# Designing a nanobody against a Nitrospirota tetratricopeptide repeat protein

Target sequence: MPNPRIEPLKKVLAIDPNDDVAWFGLGKAYMDDGNFEEAAKSLRQCVTVKPTYSAAYFALAQSLQKLNRLDECRTVCATGIDVSTKNGDAMVTKNLETLKLALGS

Starting nanobody, the binder (both chains numbered sequentially): QVQLVESGGGLVQAGGSLRLSCAASGFTSRNIFIHWYRQAPGKEREWVAAILEYRDFTHYADSVKGRFTISRDNAKNTVYLQMNSLKPEDTAVYYCNVQSVFSSSDDPSYWGQGTQVTVSS

Predicted starting complex, target first:
Amino acid sequence: MPNPRIEPLKKVLAIDPNDDVAWFGLGKAYMDDGNFEEAAKSLRQCVTVKPTYSAAYFALAQSLQKLNRLDECRTVCATGIDVSTKNGDAMVTKNLETLKLALGS
Amino acid sequence: QVQLVESGGGLVQAGGSLRLSCAASGFTSRNIFIHWYRQAPGKEREWVAAILEYRDFTHYADSVKGRFTISRDNAKNTVYLQMNSLKPEDTAVYYCNVQSVFSSSDDPSYWGQGTQVTVSS
Repeated sequence: MPNPRIEPLKKVLAIDPNDDVAWFGLGKAYMDDGNFEEAAKSLRQCVTVKPTYSAAYFALAQSLQKLNRLDECRTVCATGIDVSTKNGDAMVTKNLETLKLALGS
Repeated sequence: QVQLVESGGGLVQAGGSLRLSCAASGFTSRNIFIHWYRQAPGKEREWVAAILEYRDFTHYADSVKGRFTISRDNAKNTVYLQMNSLKPEDTAVYYCNVQSVFSSSDDPSYWGQGTQVTVSS
């Protein structure tokens, strides 16, 4: 059975493609279904419409890691660490740093 | 603490209407879905409808489109399911469920105890 969040969120985004909450939610729903390709696309849209969305960088990095797109993952981690540090989102910063180290210290 | 209480079920003849209520409390964010599911005896639980709280956006299963309407009352923290043109196949226990827009498979799921809807022909 498809994740019941996906279709409603896609319909919200068809009406308002600038809804960062909906892009993030859609990305998380795709991750929950194991569809990391669509998750990465959605989370990329989230940070495009809201570049200060700290949590979206971590979710995007996780999705890219699952896809073995490691150079992109490293870039997203670096950007996300900078953004989350500026926002004071210490837990997101820690999570991104841990993921970055796991990729190849 | 998240709490969900369904009410409004009952016995109704085919073609009739019922309105179910889901009283929801313990949430700190409007970034949630409130879902309605139903389970007929001997069948798996099936999704019926959802409302996305921060947008008041609604979505329906094909089997209920045009007959059921989900809505909410912000002042009462209550979500309603208006069920019109009821059919015997709508007979089920109806459950409400809250899910964060951002939930993962690791997050807890919150369910009410259910309310019985019986549609006689």

All structures and outcomes here are predictions from a structural model, plausible but not measured.

## Candidate 1

Problem: How does S103A/D106G compare with the starting binder?

Solution: Predicted binding is improved. In the binder's CDR3, Ala103 keeps the backbone hydrogen bond to target Arg5, which needs no serine hydroxyl. Position 106 has no steady contact before or after. Nearby, binder Ser100 gains a backbone hydrogen bond to Arg5, and Ser104 a hydrogen bond to target Lys28, so the loop may settle better. This candidate becomes the parent, the best design so far, on which further replacements are made.

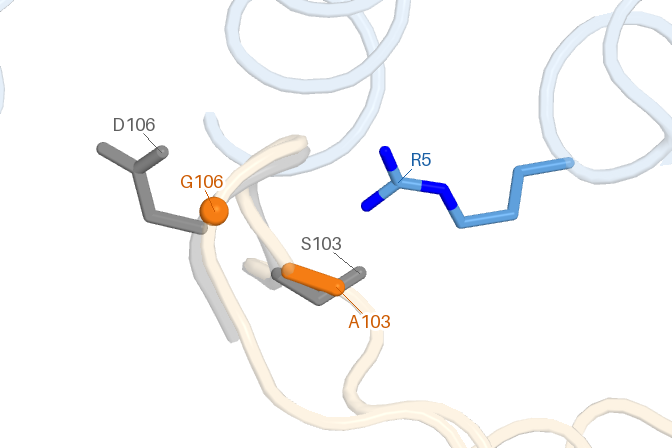
S103A/D106G with target Arg5, showing old side chains in gray, new ones in orange and target residues in blue. Each close-up shows one of several predicted models, with close polar atoms joined by dashes; a bond that most other predictions lack is treated as absent in the text.

## Candidate 2

Problem: What does F102Y/A103G do to the parent?

Solution: It is predicted to weaken binding greatly. Binder Phe102 lies against target Val21, Phe24 and Gly25, whereas tyrosine keeps only Phe24. Gly103 retains the backbone bond to target Arg5, but binder Ser104 loses target Lys28. Glycine's flexibility may loosen CDR3, though the two replacements cannot be separated here.

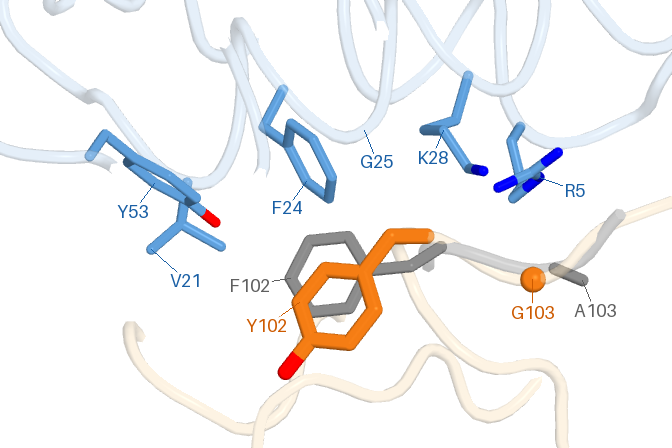
F102Y/A103G with target Arg5, Val21, Phe24 and Lys28.

## Candidate 3

Problem: How does F57L/F102Y fare?

Solution: This candidate is expected to be a stronger binder and becomes the parent. In CDR2, Leu57 keeps phenylalanine's contacts with target Lys11 and Val12 and trades Ile15 for Pro8; the smaller side chain may fit this helix more comfortably. Binder Tyr102 gives up target Gly25 but holds Val21 and Phe24, so tyrosine alone is unlikely to explain candidate 2.

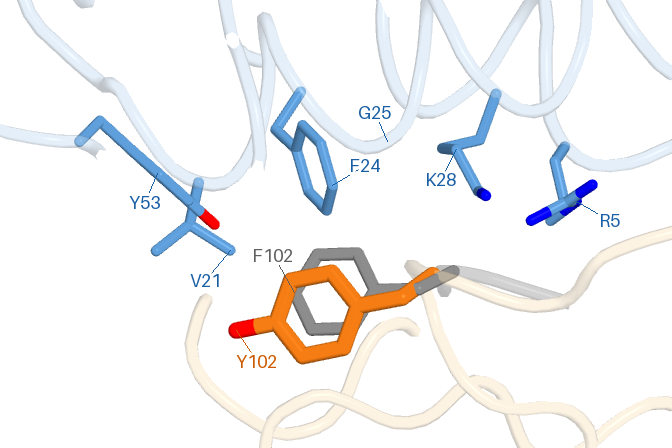
F102Y with target Val21, Phe24 and Gly25.

## Candidate 4

Problem: What follows from L52F/Y102R?

Solution: Predicted affinity is much lower, and the binder has no reliable placement. In the parent, CDR2's Leu52 only grazes target Leu9 and Val12, yet a larger ring might crowd them. Arg102 would bring a charge to the nonpolar target pair Val21 and Phe24. Either could be responsible.

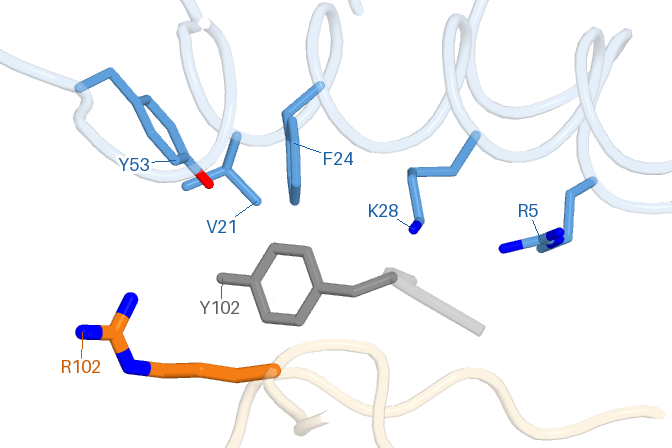
Y102R, laid onto the parent's pose, with target Val21, Phe24 and Lys28.

## Candidate 5

Problem: Does Q99E/Y102F change predicted binding?

Solution: It is essentially unchanged, and the parent stays. In CDR3, Glu99 rests against target Arg5 as glutamine does and adds a salt bridge, while Phe102 regains target Gly25. The extra contacts bring no net benefit, perhaps because pairing charges costs them their surrounding water.

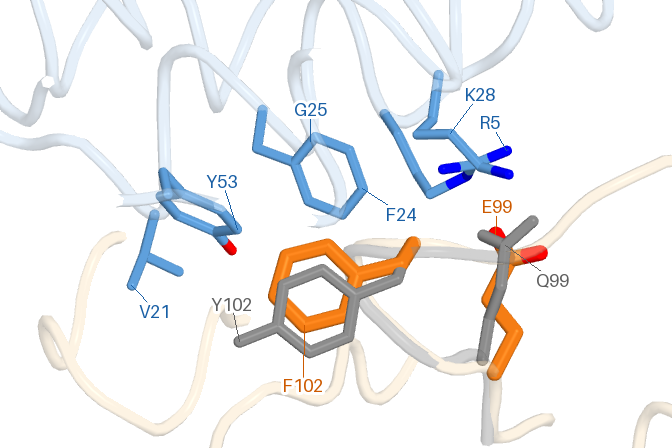
Q99E/Y102F with target Arg5, Val21, Phe24 and Gly25.

## Candidate 6

Problem: How does E53I/L57F compare with the parent?

Solution: It is a poorer predicted binder. CDR2 position 53 has no lasting target contact as either residue, and Phe57 meets the same target Pro8, Lys11 and Val12 as leucine. Binder framework residue Trp47 loses target Met1. The contacts explain little, though the result fits a preference for leucine at 57.

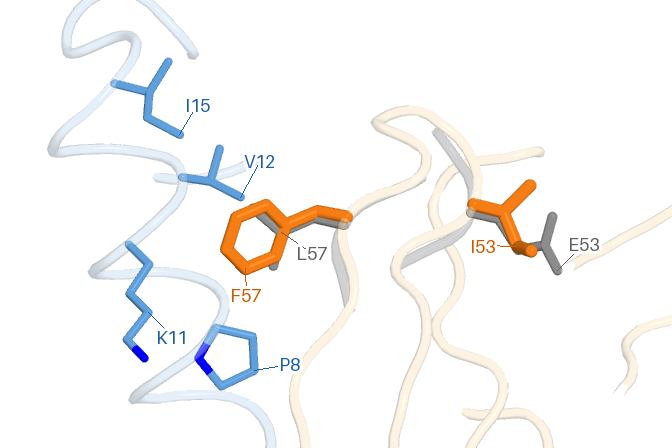
E53I/L57F with target Pro8, Lys11, Val12 and Ile15.

## Candidate 7

Problem: What is the effect of Y54F/L57F?

Solution: Predicted binding is sharply reduced, with no dependable pose. In the parent's CDR2, Tyr54 lies against target Asp19 and Val21 and hydrogen-bonds to Asp19 and the Ala22 backbone. Phenylalanine lacks the hydroxyl for such bonds. Because earlier designs dock with Phe57, the missing hydroxyl is the likelier cause.

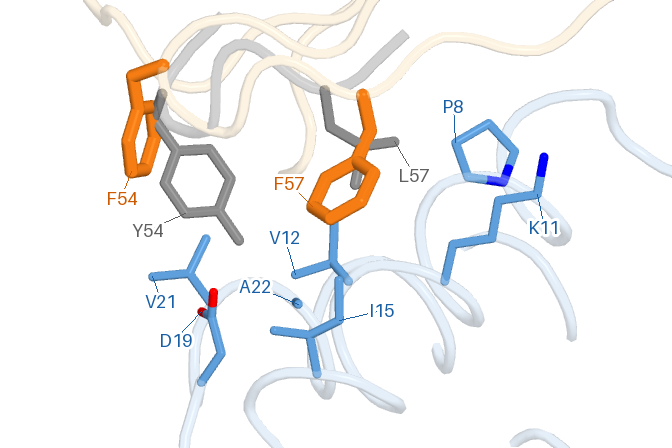
Y54F/L57F with target Val12, Asp19, Val21 and Ala22.

## Candidate 8

Problem: Where does H35Y/Y102W stand against the parent?

Solution: It is expected to be a weaker binder. Tyr35 in CDR1 still meets target Pro4, and Trp102 still covers target Val21 and Phe24, but binder Trp47 loses target Met1. The larger rings find no new partners and may nudge the binder out of its fit.

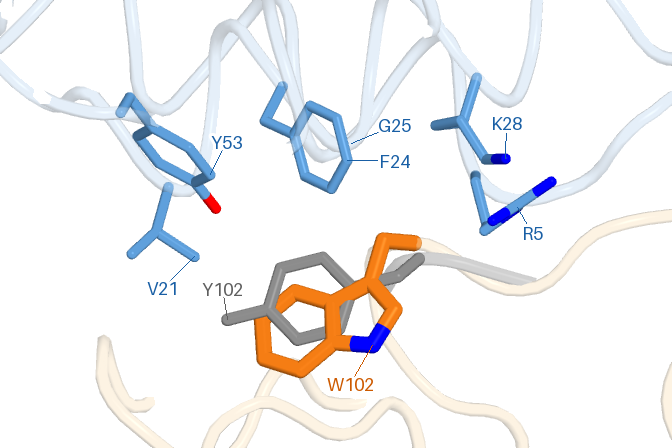
Y102W with target Val21, Phe24 and Gly25.

## Candidate 9

Problem: What happens with F33W/Y102I?

Solution: Predicted affinity is far lower. Trp33 in CDR1 keeps phenylalanine's contacts with target Arg5, Pro8 and Leu9, but Ile102 holds target Phe24 without Val21. Binder Ser105 gains packing against target Asp32, while binder His35, Trp47 and Tyr54 lose target Pro4, Met1 and the Ala22 backbone bond, respectively. Added bulk at 33 or shorter reach at 102 could unsettle the interface.

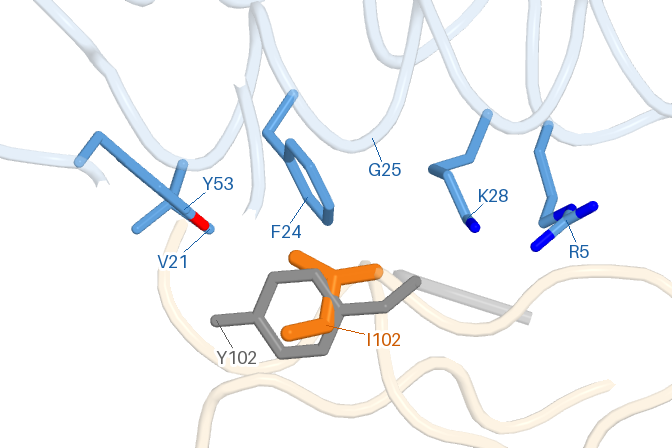
Y102I with target Val21, Phe24 and Gly25.

## Candidate 10

Problem: How does the binder respond to H59Y/V101D?

Solution: Predicted binding is greatly reduced, and the pose shifts. In CDR2, His59 touches target Glu7, Pro8 and Lys11 and hydrogen-bonds to Lys11; tyrosine keeps only Pro8. In CDR3, Asp101 loses valine's backbone bond to target Arg5 and lies against Phe24, an unlikely partner for a charge. Binder Arg55 and Leu57 also lose packing. New contacts, including binder Tyr102 with target Val92, evidently do not compensate.

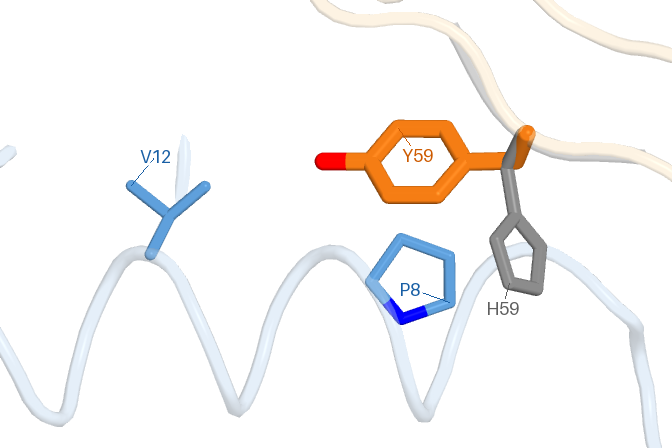
H59Y, with the parent laid onto the new pose, beside target Pro8 and Val12.

## Candidate 11

Problem: What does V101L/Y102E do?

Solution: It is predicted to weaken binding substantially. Binder Leu101 meets target Val21 but loses the backbone bond to Arg5. Glu102 only brushes target Phe24, as might be expected of a charge at a nonpolar patch. The disturbance reaches CDR2, where Arg55 loses packing with target Asp16, and Leu57 with Lys11 and Val12.

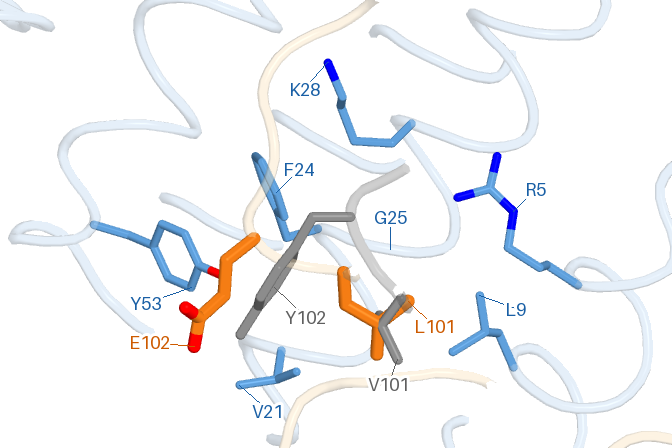
V101L/Y102E with target Arg5, Val21 and Phe24.

## Candidate 12

Problem: How does E53I/Y102F fare?

Solution: Predicted affinity is higher, and this becomes the parent. Binder Ile53 has no steady target contact, and Phe102 covers target Val21 and Phe24 just as tyrosine does, so the contacts do not explain the gain. Removing a charge near target Asp16 and Asp19 might help, but E53I also appears in candidate 6, and neither replacement is tested alone.

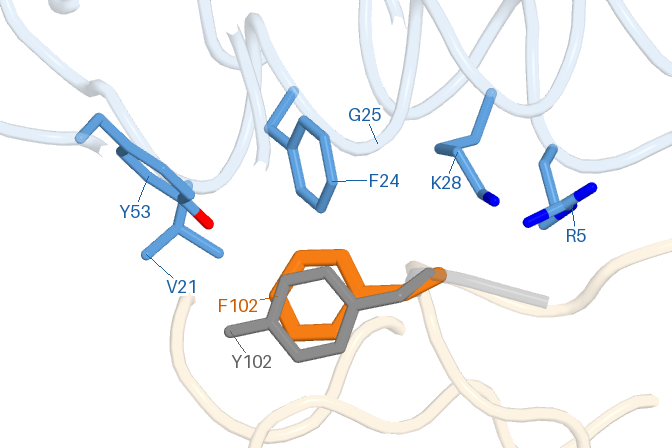
Y102F with target Val21, Phe24 and Gly25.

## Candidate 13

Problem: What comes of F102G/A103L?

Solution: The result is a poorer predicted binder. Gly102 has no ring to cover target Val21 and Phe24 and only skims Arg5, Phe24 and Lys28. Binder Leu103 preserves the backbone bond to Arg5, and Asn31 picks up Val21. Lost nonpolar packing is a plausible cause.

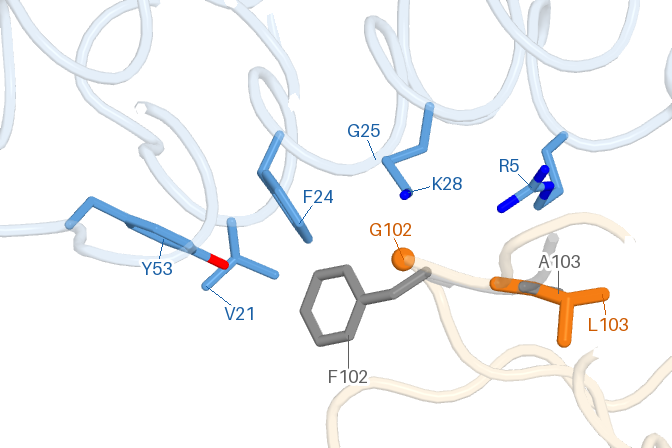
F102G/A103L with target Arg5, Val21, Phe24 and Lys28.

## Candidate 14

Problem: How does Y54V/L57Y compare with the parent?

Solution: It is expected to be a much weaker binder, and no convincing pose emerges. Binder Val54 lacks both the ring and the hydroxyl that serve target Asp19, Val21 and Ala22. Tyr57 may also crowd target Pro8, Lys11 and Val12. Together with candidate 7, this points toward Tyr54 as an anchor, although both candidates also change position 57.

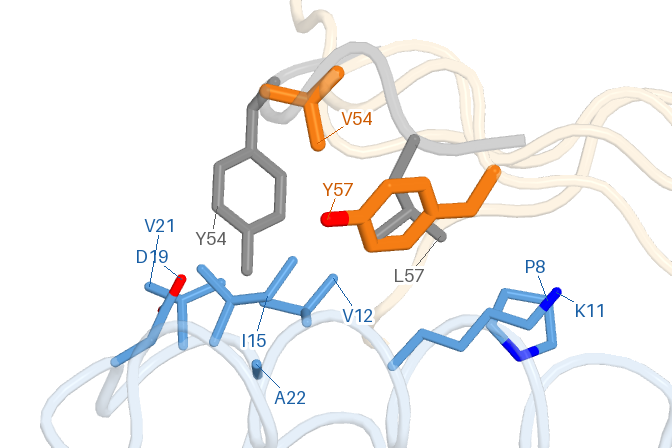
Y54V/L57Y with target Pro8, Val12, Asp19 and Ala22.

## Candidate 15

Problem: What is the effect of L57S/F102Y?

Solution: Predicted binding is markedly reduced. Binder Ser57 hydrogen-bonds to the backbone of target Pro8 but gives up leucine's packing with Pro8, Lys11 and Val12. Tyr102 keeps target Phe24 and loses Val21. Since an earlier parent carries Tyr102, the loss of nonpolar cover at 57 is the stronger suspect.

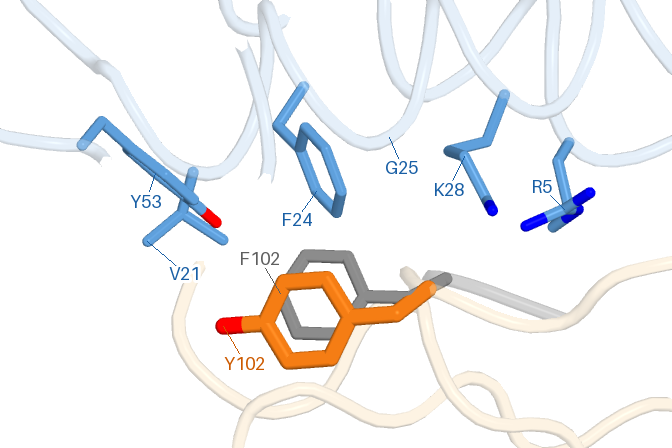
F102Y with target Val21, Phe24 and Gly25.

## Candidate 16

Problem: What happens with T58P/V101K?

Solution: Predicted affinity is much lower, and the binder shifts. In CDR2, Thr58 makes a backbone hydrogen bond to target Lys11; proline, which restricts the backbone, has no steady contact. Binder Lys101 moves its backbone bond from target Arg5 to target Tyr53, possibly repelled by the arginine. Binder Leu57 loses its packing, while Ile32 and Ala103 reach target Val21 and Phe24, respectively.

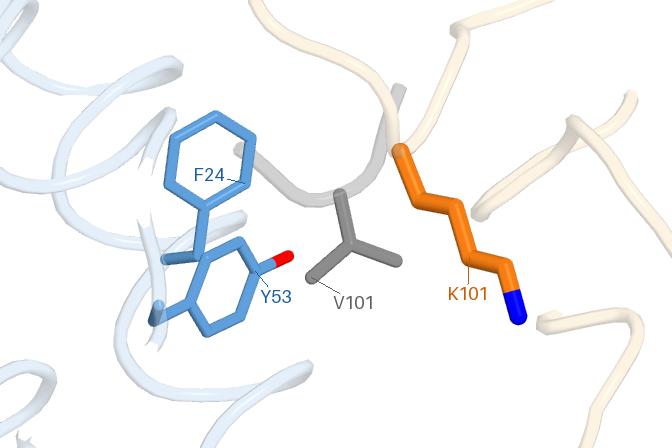
V101K, with the parent laid onto the new pose, beside target Phe24 and Tyr53.

## Candidate 17

Problem: How does T58W/V101S fare?

Solution: It is a far poorer predicted binder, with no trustworthy placement. In the parent, binder Thr58 and Val101 bond through their backbones to target Lys11 and Arg5. Their branched side chains may help hold those backbones in position, a role that tryptophan and serine might fill poorly.

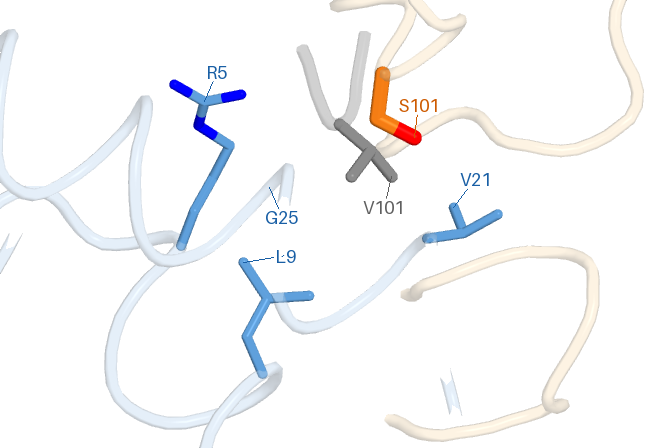
V101S with target Arg5, Leu9, Val21 and Gly25.

## What the predictions favor

The best design is candidate 12, which carries E53I/F57L/S103A/D106G, with position 102 back at phenylalanine. It has a confidently modelled interface and is expected to be a much stronger binder than the start.

Final sequence: QVQLVESGGGLVQAGGSLRLSCAASGFTSRNIFIHWYRQAPGKEREWVAAILIYRDLTHYADSVKGRFTISRDNAKNTVYLQMNSLKPEDTAVYYCNVQSVFASSGDPSYWGQGTQVTVSS

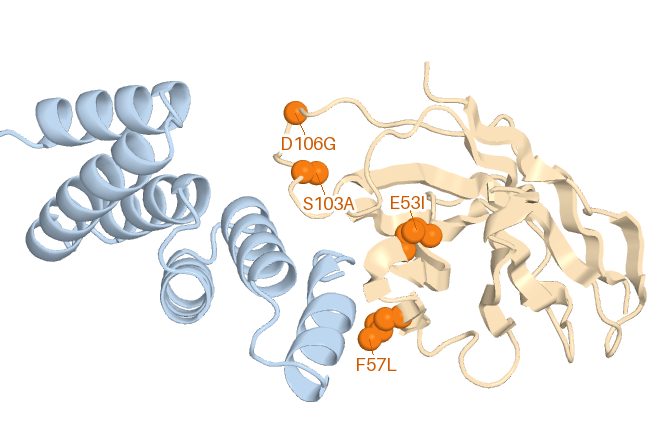
The final complex, with the target pale blue, the binder pale orange and side chains that differ from the start as orange spheres.

Because replacements come in pairs, preferences at single positions are inferences.

In CDR2, the predictions favor Tyr54, with its ring on target Val21 and its hydroxyl available to Asp19 and Ala22, beside Arg55, which forms salt bridges with target Asp16 and Asp19. They favor a medium-sized nonpolar leucine at 57 against target Pro8, Lys11 and Val12, with Thr58 and His59 hydrogen-bonding to Lys11.

In CDR3, they favor phenylalanine or tyrosine at 102 over target Val21 and Phe24. Val101 and Ala103 hold target Arg5 through their backbones, while Ser104 and Ser105 bond to target Lys28 and Asp32. Binder Phe33, His35 and Trp47 cover the target's N-terminal stretch.

The predictions argue against replacing binder Tyr54, Thr58 or Val101, enlarging the rings at 33 or 35, putting serine or an aromatic ring at 57, and placing a charged or otherwise non-aromatic residue at 102.